Researcher: The target is a YqcC-like domain-containing protein, and the site spans helices and their neighbouring loops. The binder is an antibody Fv, numbered sequentially along each chain.

Target: MKLLLVELKQQLKKYSLWQQHAPDAAALSSQQPFAVDTLEPQEWLQWIFIARMESLIEAGGDTPKGFEITPYFEEVWKLRPELAEVLTVLKQIDEAAK

Starting design: VH: QVQLQESGPGLVKPSETLSLTCTVSGFTSSSYADHWVRQAPGKGLEWLGVISDLGMIFYNTPFTSRLTISVDTSKNQFSLKLSSVTAADTAVYYCARQESSGNVHWGQGTLVTVSS VL: EIVLTQSPDFQSVTPKEKVTITCRASYSVDIFLHWYQQKPDQSPKLLIKHASTLESGIPSRFSGSGSGTDFTLTINSLEAEDAATYYCQQYFFFPGTFGQGTKLEIK

Predicted starting complex, target first:
Amino acid sequence: MKLLLVELKQQLKKYSLWQQHAPDAAALSSQQPFAVDTLEPQEWLQWIFIARMESLIEAGGDTPKGFEITPYFEEVWKLRPELAEVLTVLKQIDEAAK
Amino acid sequence: QVQLQESGPGLVKPSETLSLTCTVSGFTSSSYADHWVRQAPGKGLEWLGVISDLGMIFYNTPFTSRLTISVDTSKNQFSLKLSSVTAADTAVYYCARQESSGNVHWGQGTLVTVSS
Amino acid sequence: EIVLTQSPDFQSVTPKEKVTITCRASYSVDIFLHWYQQKPDQSPKLLIKHASTLESGIPSRFSGSGSGTDFTLTINSLEAEDAATYYCQQYFFFPGTFGQGTKLEIK
Repeated sequence: MKLLLVELKQQLKKYSLWQQHAPDAAALSSQQPFAVDTLEPQEWLQWIFIARMESLIEAGGDTPKGFEITPYFEEVWKLRPELAEVLTVLKQIDEAAK
Repeated sequence: QVQLQESGPGLVKPSETLSLTCTVSGFTSSSYADHWVRQAPGKGLEWLGVISDLGMIFYNTPFTSRLTISVDTSKNQFSLKLSSVTAADTAVYYCARQESSGNVHWGQGTLVTVSS
Repeated sequence: EIVLTQSPDFQSVTPKEKVTITCRASYSVDIFLHWYQQKPDQSPKLLIKHASTLESGIPSRFSGSGSGTDFTLTINSLEAEDAATYYCQQYFFFPGTFGQGTKLEIK
């Protein structure tokens, strides 16, 4: 998982989807899956999924398992074929979470 | 008025698959997440998993090998299948739908007993 | 896995007293902690979201505080209708785990 998160960051940076400044605290406090009401898909990846997954890993906890995130990004990015490489890394993350 | 109703068999034999369906009525939002939660008799709440309207799935870690959650948007239904059940899976099973507004709508719960 | 430990497991209380229930997380959950009330034979009811925000329609005698690993639910003047089991739940990352519960009974 740890190496896949590094690769995901590199892909997000490659496609100019990586941000320097965090969204406001209200946006990050969404109770919705993927924060669909307050965050763009790439913002959820950077500021929720990656950030919180790395926090759990650094705290010495087990990596979360039993999730599938790729179907969401396949839908929201269906008109963005240039992001196919990002989807490939997301599929690898889903496989590692099995 | 948003209403959720659990349905399925109240008795399941050990080693078989527990199968429940939640039917949602009166819901008009296009963005939601559907949860399954259970409560063994006299015990606390246990979160089982979530599926979003766009297909994101998260399962609680102890259930990753046995649990399948699915959604049928055409019927406004979502379902739970828990394989290889034992007496430890005897519980009241709740379904819940969380709106984009943050509101959560709960079903009344259904008791499922695992017994031979 | 994020474990939530509540204290106490049960408490017998007198009406109009102040009641304090704690929830401790095994890892920081920031402010992503919710409090639920469950009365016998009923579905859970959300009381407090994001550690301290009172849900609409909940009496002002309920309050929550804390962040990180240590959280508190307070009932400032207990009423008979507050006899229930109370659960904390973290939503920092899936799975959204619950504490073991705290049962309040009326003396």

Modeller: All structures and outcomes here are computed rather than measured, with each effect judged by comparing predicted interfaces. Each variant is built on, and compared with, the best design so far, the incumbent.

Researcher: What does heavy-chain I57V do?

Modeller: Predicted binding is about the same, so the start remains the incumbent. Both residues hydrogen-bond to target E68 backbone to backbone, which plausibly makes the lost methyl group unimportant.

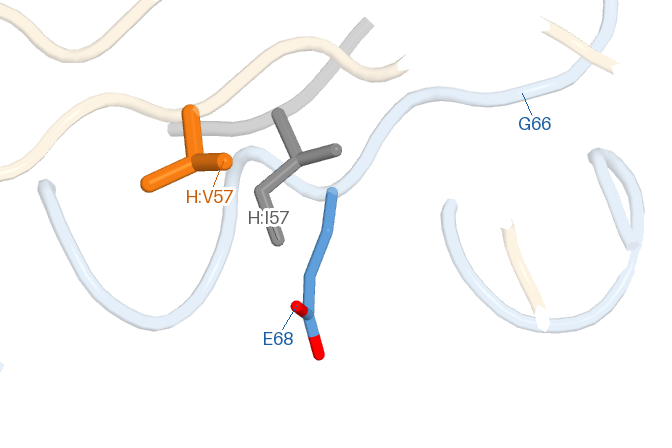
Heavy-chain I57V near target G66 and E68, with the old side chain gray, the new orange and target residues blue. Dashes in these pictures mark polar contacts in a single prediction; a bond that most other predictions lack is treated as absent in the text.

Researcher: And heavy-chain S100T with light-chain F92E?

Modeller: That variant is predicted to bind far worse and cannot be placed reliably. In the incumbent, the serine touches target Q32 and the phenylalanine lies against target R52 and L56. A charge beside that leucine may be costly, but neither substitution is isolated.

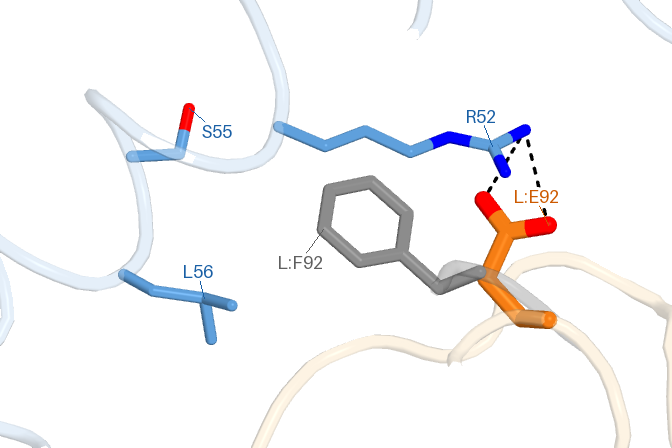
Light-chain F92E beside target R52, S55 and L56.

Researcher: What about light-chain Y91D and F92W, in CDR-L3?

Modeller: The pair is predicted to improve binding and is carried forward. Aspartate gives up the tyrosine's contact with target Q31. Tryptophan keeps the backbone hydrogen bond to target R52 and the packing against R52 and L56. Its larger ring may cover them better, though the credit belongs to the pair.

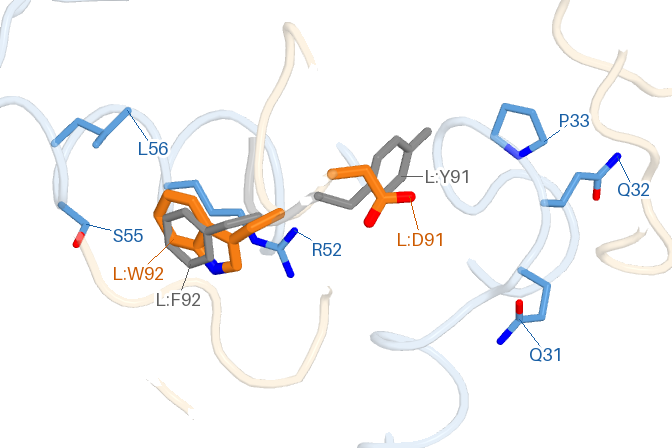
Light-chain Y91D and F92W with target Q31, R52 and L56.

Researcher: Light-chain F94L?

Modeller: It comes out behind in the prediction. Either residue only grazes target P64, but heavy-chain M56 loses target W44 and I69, and heavy-chain S52 loses target F34, so the cost may be indirect.

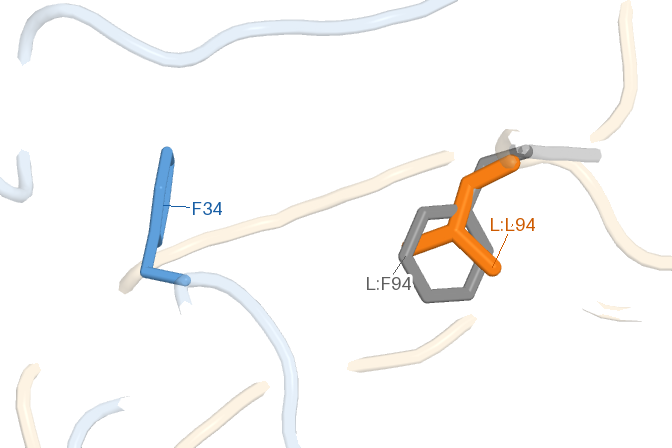
Light-chain F94L near target F34.

Researcher: How do light-chain Y27S and H50N fare?

Modeller: Predicted binding is weaker. The CDR-L1 tyrosine hydrogen-bonds to target S55 and rests along S55, L56 and A59, while serine makes no lasting contact. Asparagine retains the histidine's hydrogen bond to target Q31 without its packing. Either loss could matter.

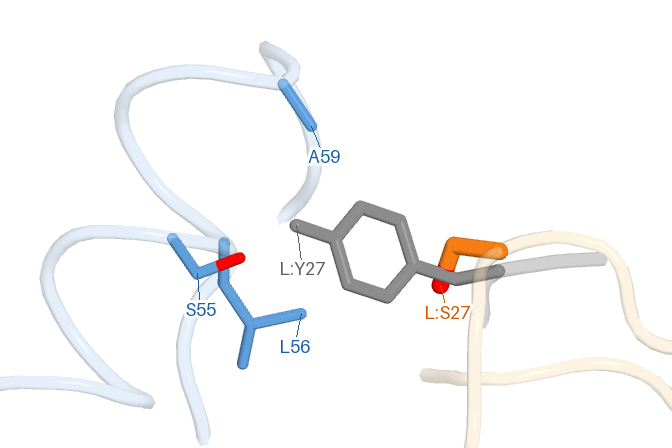
Light-chain Y27S beside target S55, L56 and A59.

Researcher: Heavy-chain I57K?

Modeller: This variant is predicted to bind better and becomes the incumbent. Lysine keeps the backbone hydrogen bond to target E68, and its long, positive side chain adds packing and a salt bridge with that glutamate. Neither isoleucine nor valine offers this charge pairing, the likely source of the gain.

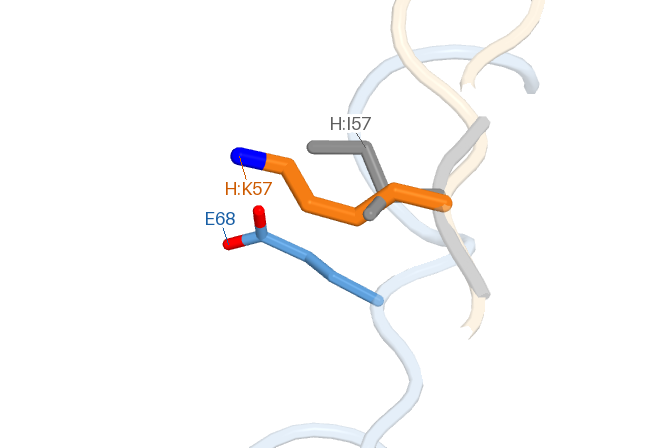
Heavy-chain I57K beside target E68.

Researcher: Heavy-chain L54F together with light-chain W92F?

Modeller: They are predicted to impair binding. The heavy-chain phenylalanine keeps target Y72 but trades E75 for F34 and V36. The light-chain ring, now smaller, loses target L56. Their effects cannot be separated.

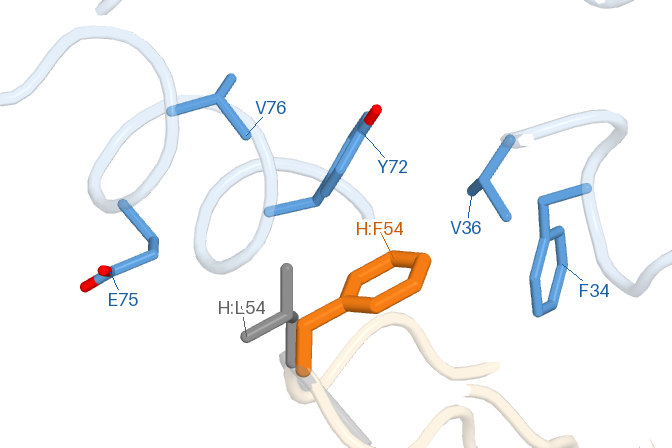
Heavy-chain L54F among target F34, V36, Y72 and E75.

Researcher: What happens with heavy-chain Q98T, in CDR-H3?

Modeller: It is expected to be a weaker binder. Glutamine hydrogen-bonds to the backbone of target Q31 and leans on P33. Threonine has only a bond from its own backbone to target Q32, suggesting that it lacks the reach.

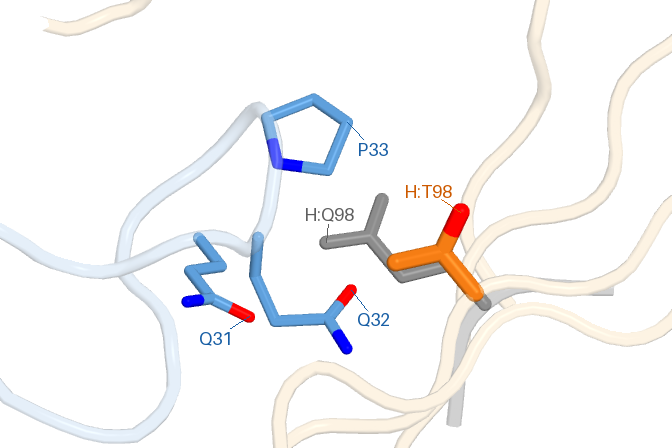
Heavy-chain Q98T beside target Q31, Q32 and P33.

Researcher: And heavy-chain M56T with Q98L?

Modeller: The variant falls behind in the prediction, and its pose changes. Methionine nestles among target F34, W44, I69 and Y72, whereas threonine meets only V36 and Y72. Leucine loses the glutamine's contacts with target Q31 and P33. Both substitutions may loosen the original fit.

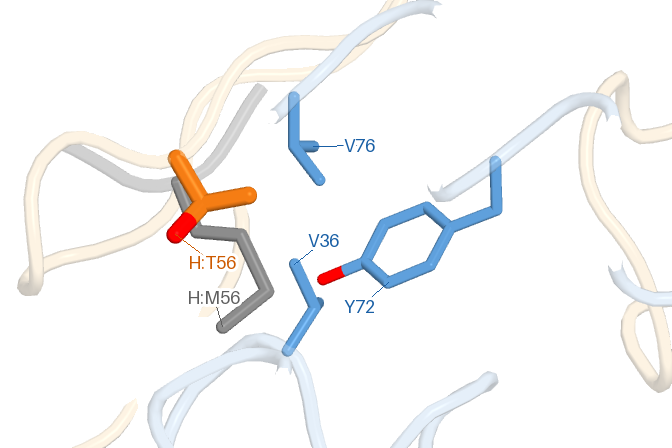
Heavy-chain M56T near target V36, Y72 and V76, with the old binder laid onto the new pose.

Researcher: Heavy-chain G55I and G102S?

Modeller: Together they are predicted to bind worse. Isoleucine gains contact with target P71, Y72 and E75, but neighbouring heavy-chain L54 loses Y72 and E75, which suggests crowding. The serine, like the glycine it replaces, hardly reaches target Q31.

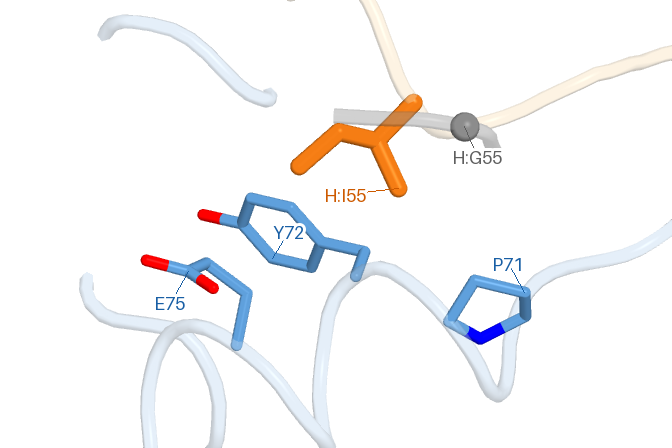
Heavy-chain G55I beside target P71, Y72 and E75.

Researcher: What about heavy-chain S52D with G102A?

Modeller: Predicted binding is far weaker, with no dependable placement. The incumbent's serine sits against target F34, where burying a carboxylate could be costly. Alanine might also restrict CDR-H3, although the glycine only brushes target Q31.

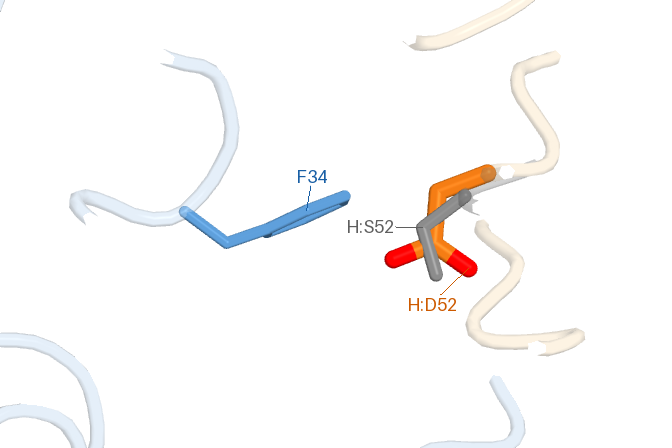
Heavy-chain S52D near target F34.

Researcher: Light-chain F32Y and W92D?

Modeller: They come out far behind in the prediction, and the pose is uncertain. Beforehand, the phenylalanine touches target S29 and the tryptophan covers R52 and L56. A small acid probably cannot replace that broad surface, even near an arginine, though the tyrosine may contribute.

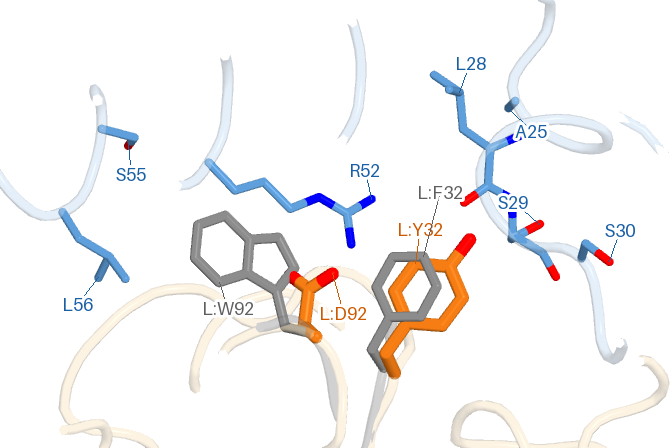
Light-chain F32Y and W92D near target S29, R52 and L56, with the variant laid onto the incumbent's pose.

Researcher: Heavy-chain Y59L with light-chain F94H?

Modeller: This is expected to be a stronger binder, and both substitutions join the incumbent. Leucine preserves the tyrosine's backbone hydrogen bond and packing with target G66, while histidine gives up the phenylalanine's contact with target F34. The contacts do not explain the gain.

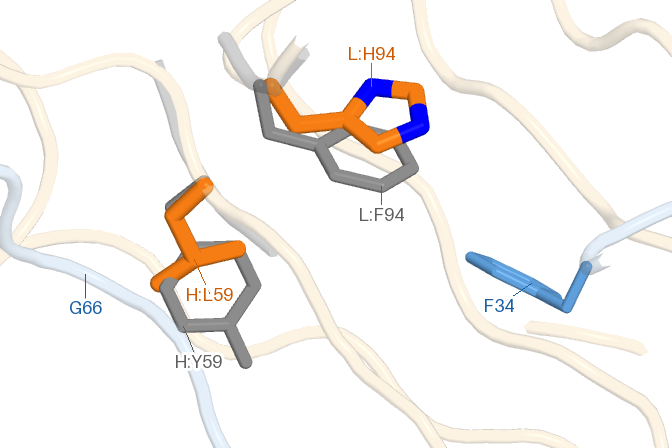
Heavy-chain Y59L and light-chain F94H with target F34 and G66.

Researcher: How about light-chain F32W and H94Y?

Modeller: The pair is predicted to impair binding. Tyrosine restores contact with target F34, but tryptophan keeps only S29 of the phenylalanine's target partners, losing R52. That loss may outweigh the added contact.

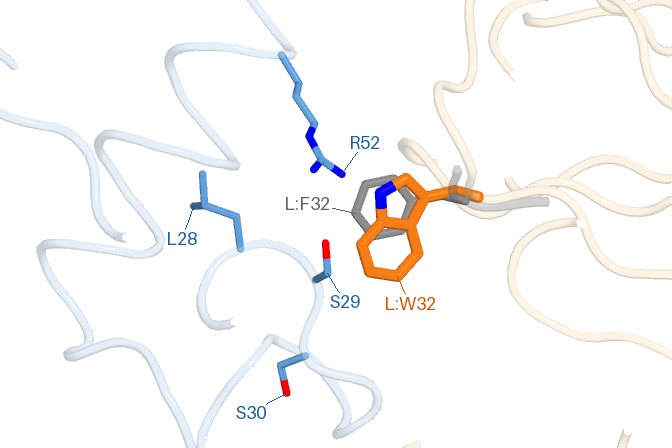
Light-chain F32W beside target L28, S29, S30 and R52.

Researcher: Heavy-chain M56I with light-chain W92D?

Modeller: The variant is predicted to bind far worse, with no convincing arrangement on the target. Branched isoleucine may fit poorly where methionine meets target F34, W44, I69 and Y72. Aspartate again removes the ring covering target R52 and L56.

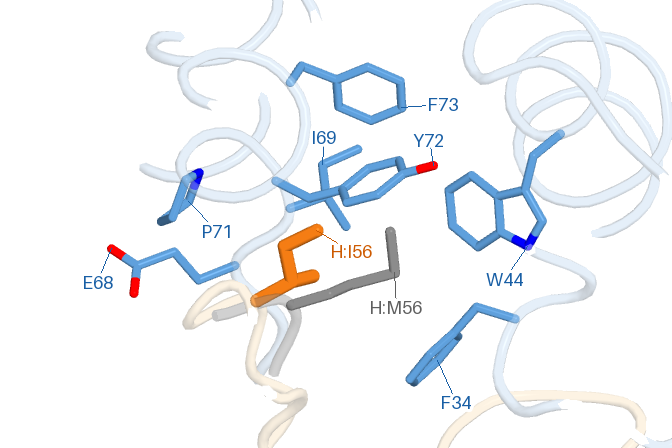
Heavy-chain M56I among target F34, W44, I69 and Y72, with the variant laid onto the incumbent's pose.

Researcher: Heavy-chain L54I?

Modeller: Predicted binding is weaker. Both isomers touch target Y72, so the contacts give no clear reason. Branching nearer the backbone may suit this loop less well.

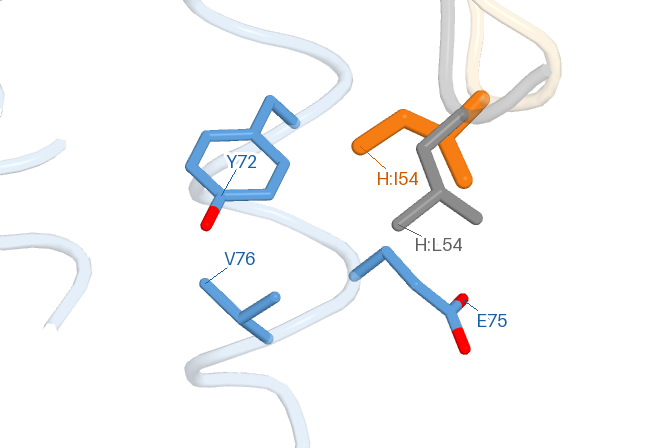
Heavy-chain L54I beside target Y72, E75 and V76.

Researcher: And heavy-chain K57H with Q98F?

Modeller: That variant lands far behind in the prediction. Histidine keeps the backbone bond and packing with target E68 and adds F67, but the salt bridge disappears. Phenylalanine scarcely meets target P33, where glutamine rests. Both losses plausibly contribute.

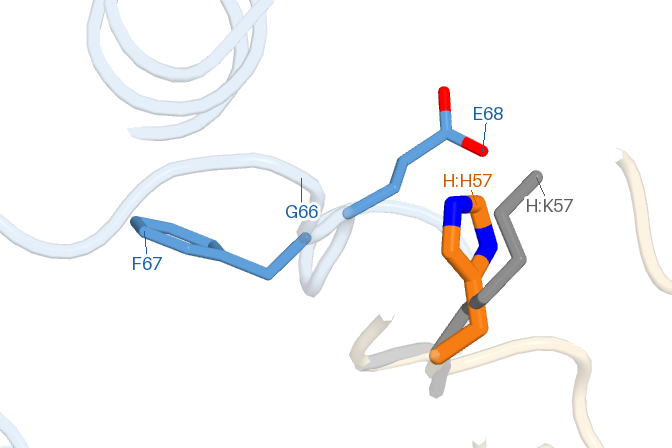
Heavy-chain K57H beside target G66, F67 and E68.

Researcher: Heavy-chain S31Y and L59Y?

Modeller: They are predicted to bind worse, so the incumbent stays. The CDR-H1 tyrosine settles against target V36, which serine only skims, and the other tyrosine keeps the leucine's contacts with target G66. These contacts leave the decline unexplained.

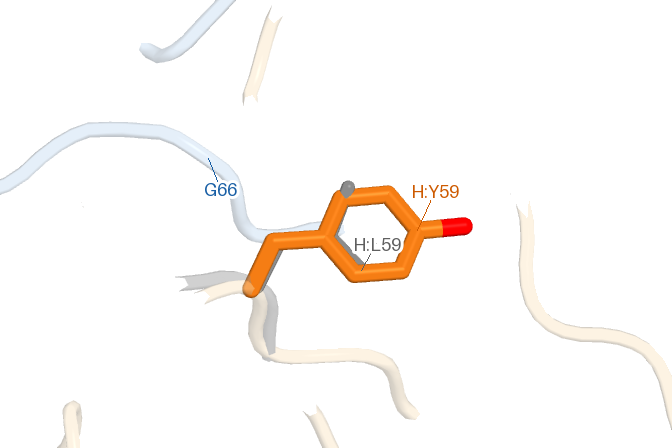
Heavy-chain L59Y beside target G66.

Researcher: Which design is best overall?

Modeller: The one carrying heavy-chain I57K and Y59L with light-chain Y91D, F92W and F94H. It is predicted to bind far better than the start, with a confidently modelled interface.

Its sequence: VH: QVQLQESGPGLVKPSETLSLTCTVSGFTSSSYADHWVRQAPGKGLEWLGVISDLGMKFLNTPFTSRLTISVDTSKNQFSLKLSSVTAADTAVYYCARQESSGNVHWGQGTLVTVSS VL: EIVLTQSPDFQSVTPKEKVTITCRASYSVDIFLHWYQQKPDQSPKLLIKHASTLESGIPSRFSGSGSGTDFTLTINSLEAEDAATYYCQQDWFHPGTFGQGTKLEIK

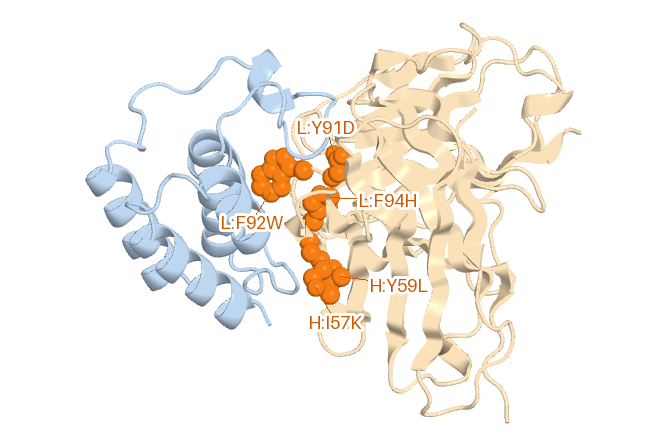
The whole final complex, target pale blue and binder pale orange, with side chains that differ from the start as orange spheres.

Researcher: What does this target want from a binder?

Modeller: The predictions favor a CDR-H2 that covers the hydrophobic patch around target F34, W44 and I69 with flexible heavy-chain M56 and aromatic F58, and sets leucine at heavy-chain 54 against target Y72. Heavy-chain 57 and 59 pair their backbones with target E68 and G66, and lysine at 57 adds a salt bridge, giving the only predicted gain traced to a single substitution. Beside target P33, heavy-chain 98 does best as glutamine among the residues tried.

Along the target helix from R52 to A59, the predictions favor aromatic rings: light-chain Y27, F32 and W92, alongside the unvaried F93. Light-chain D91 and H94 make no lasting target contact, and their individual value is unresolved.

They disfavor acids at light-chain 92 or heavy-chain 52, bulk at heavy-chain 55 and branched residues at heavy-chain 56, although each of those lessons rests on paired substitutions. Even conservative swaps such as heavy-chain L54I and light-chain F94L weaken predicted binding, so shape appears to matter as well as hydrophobicity.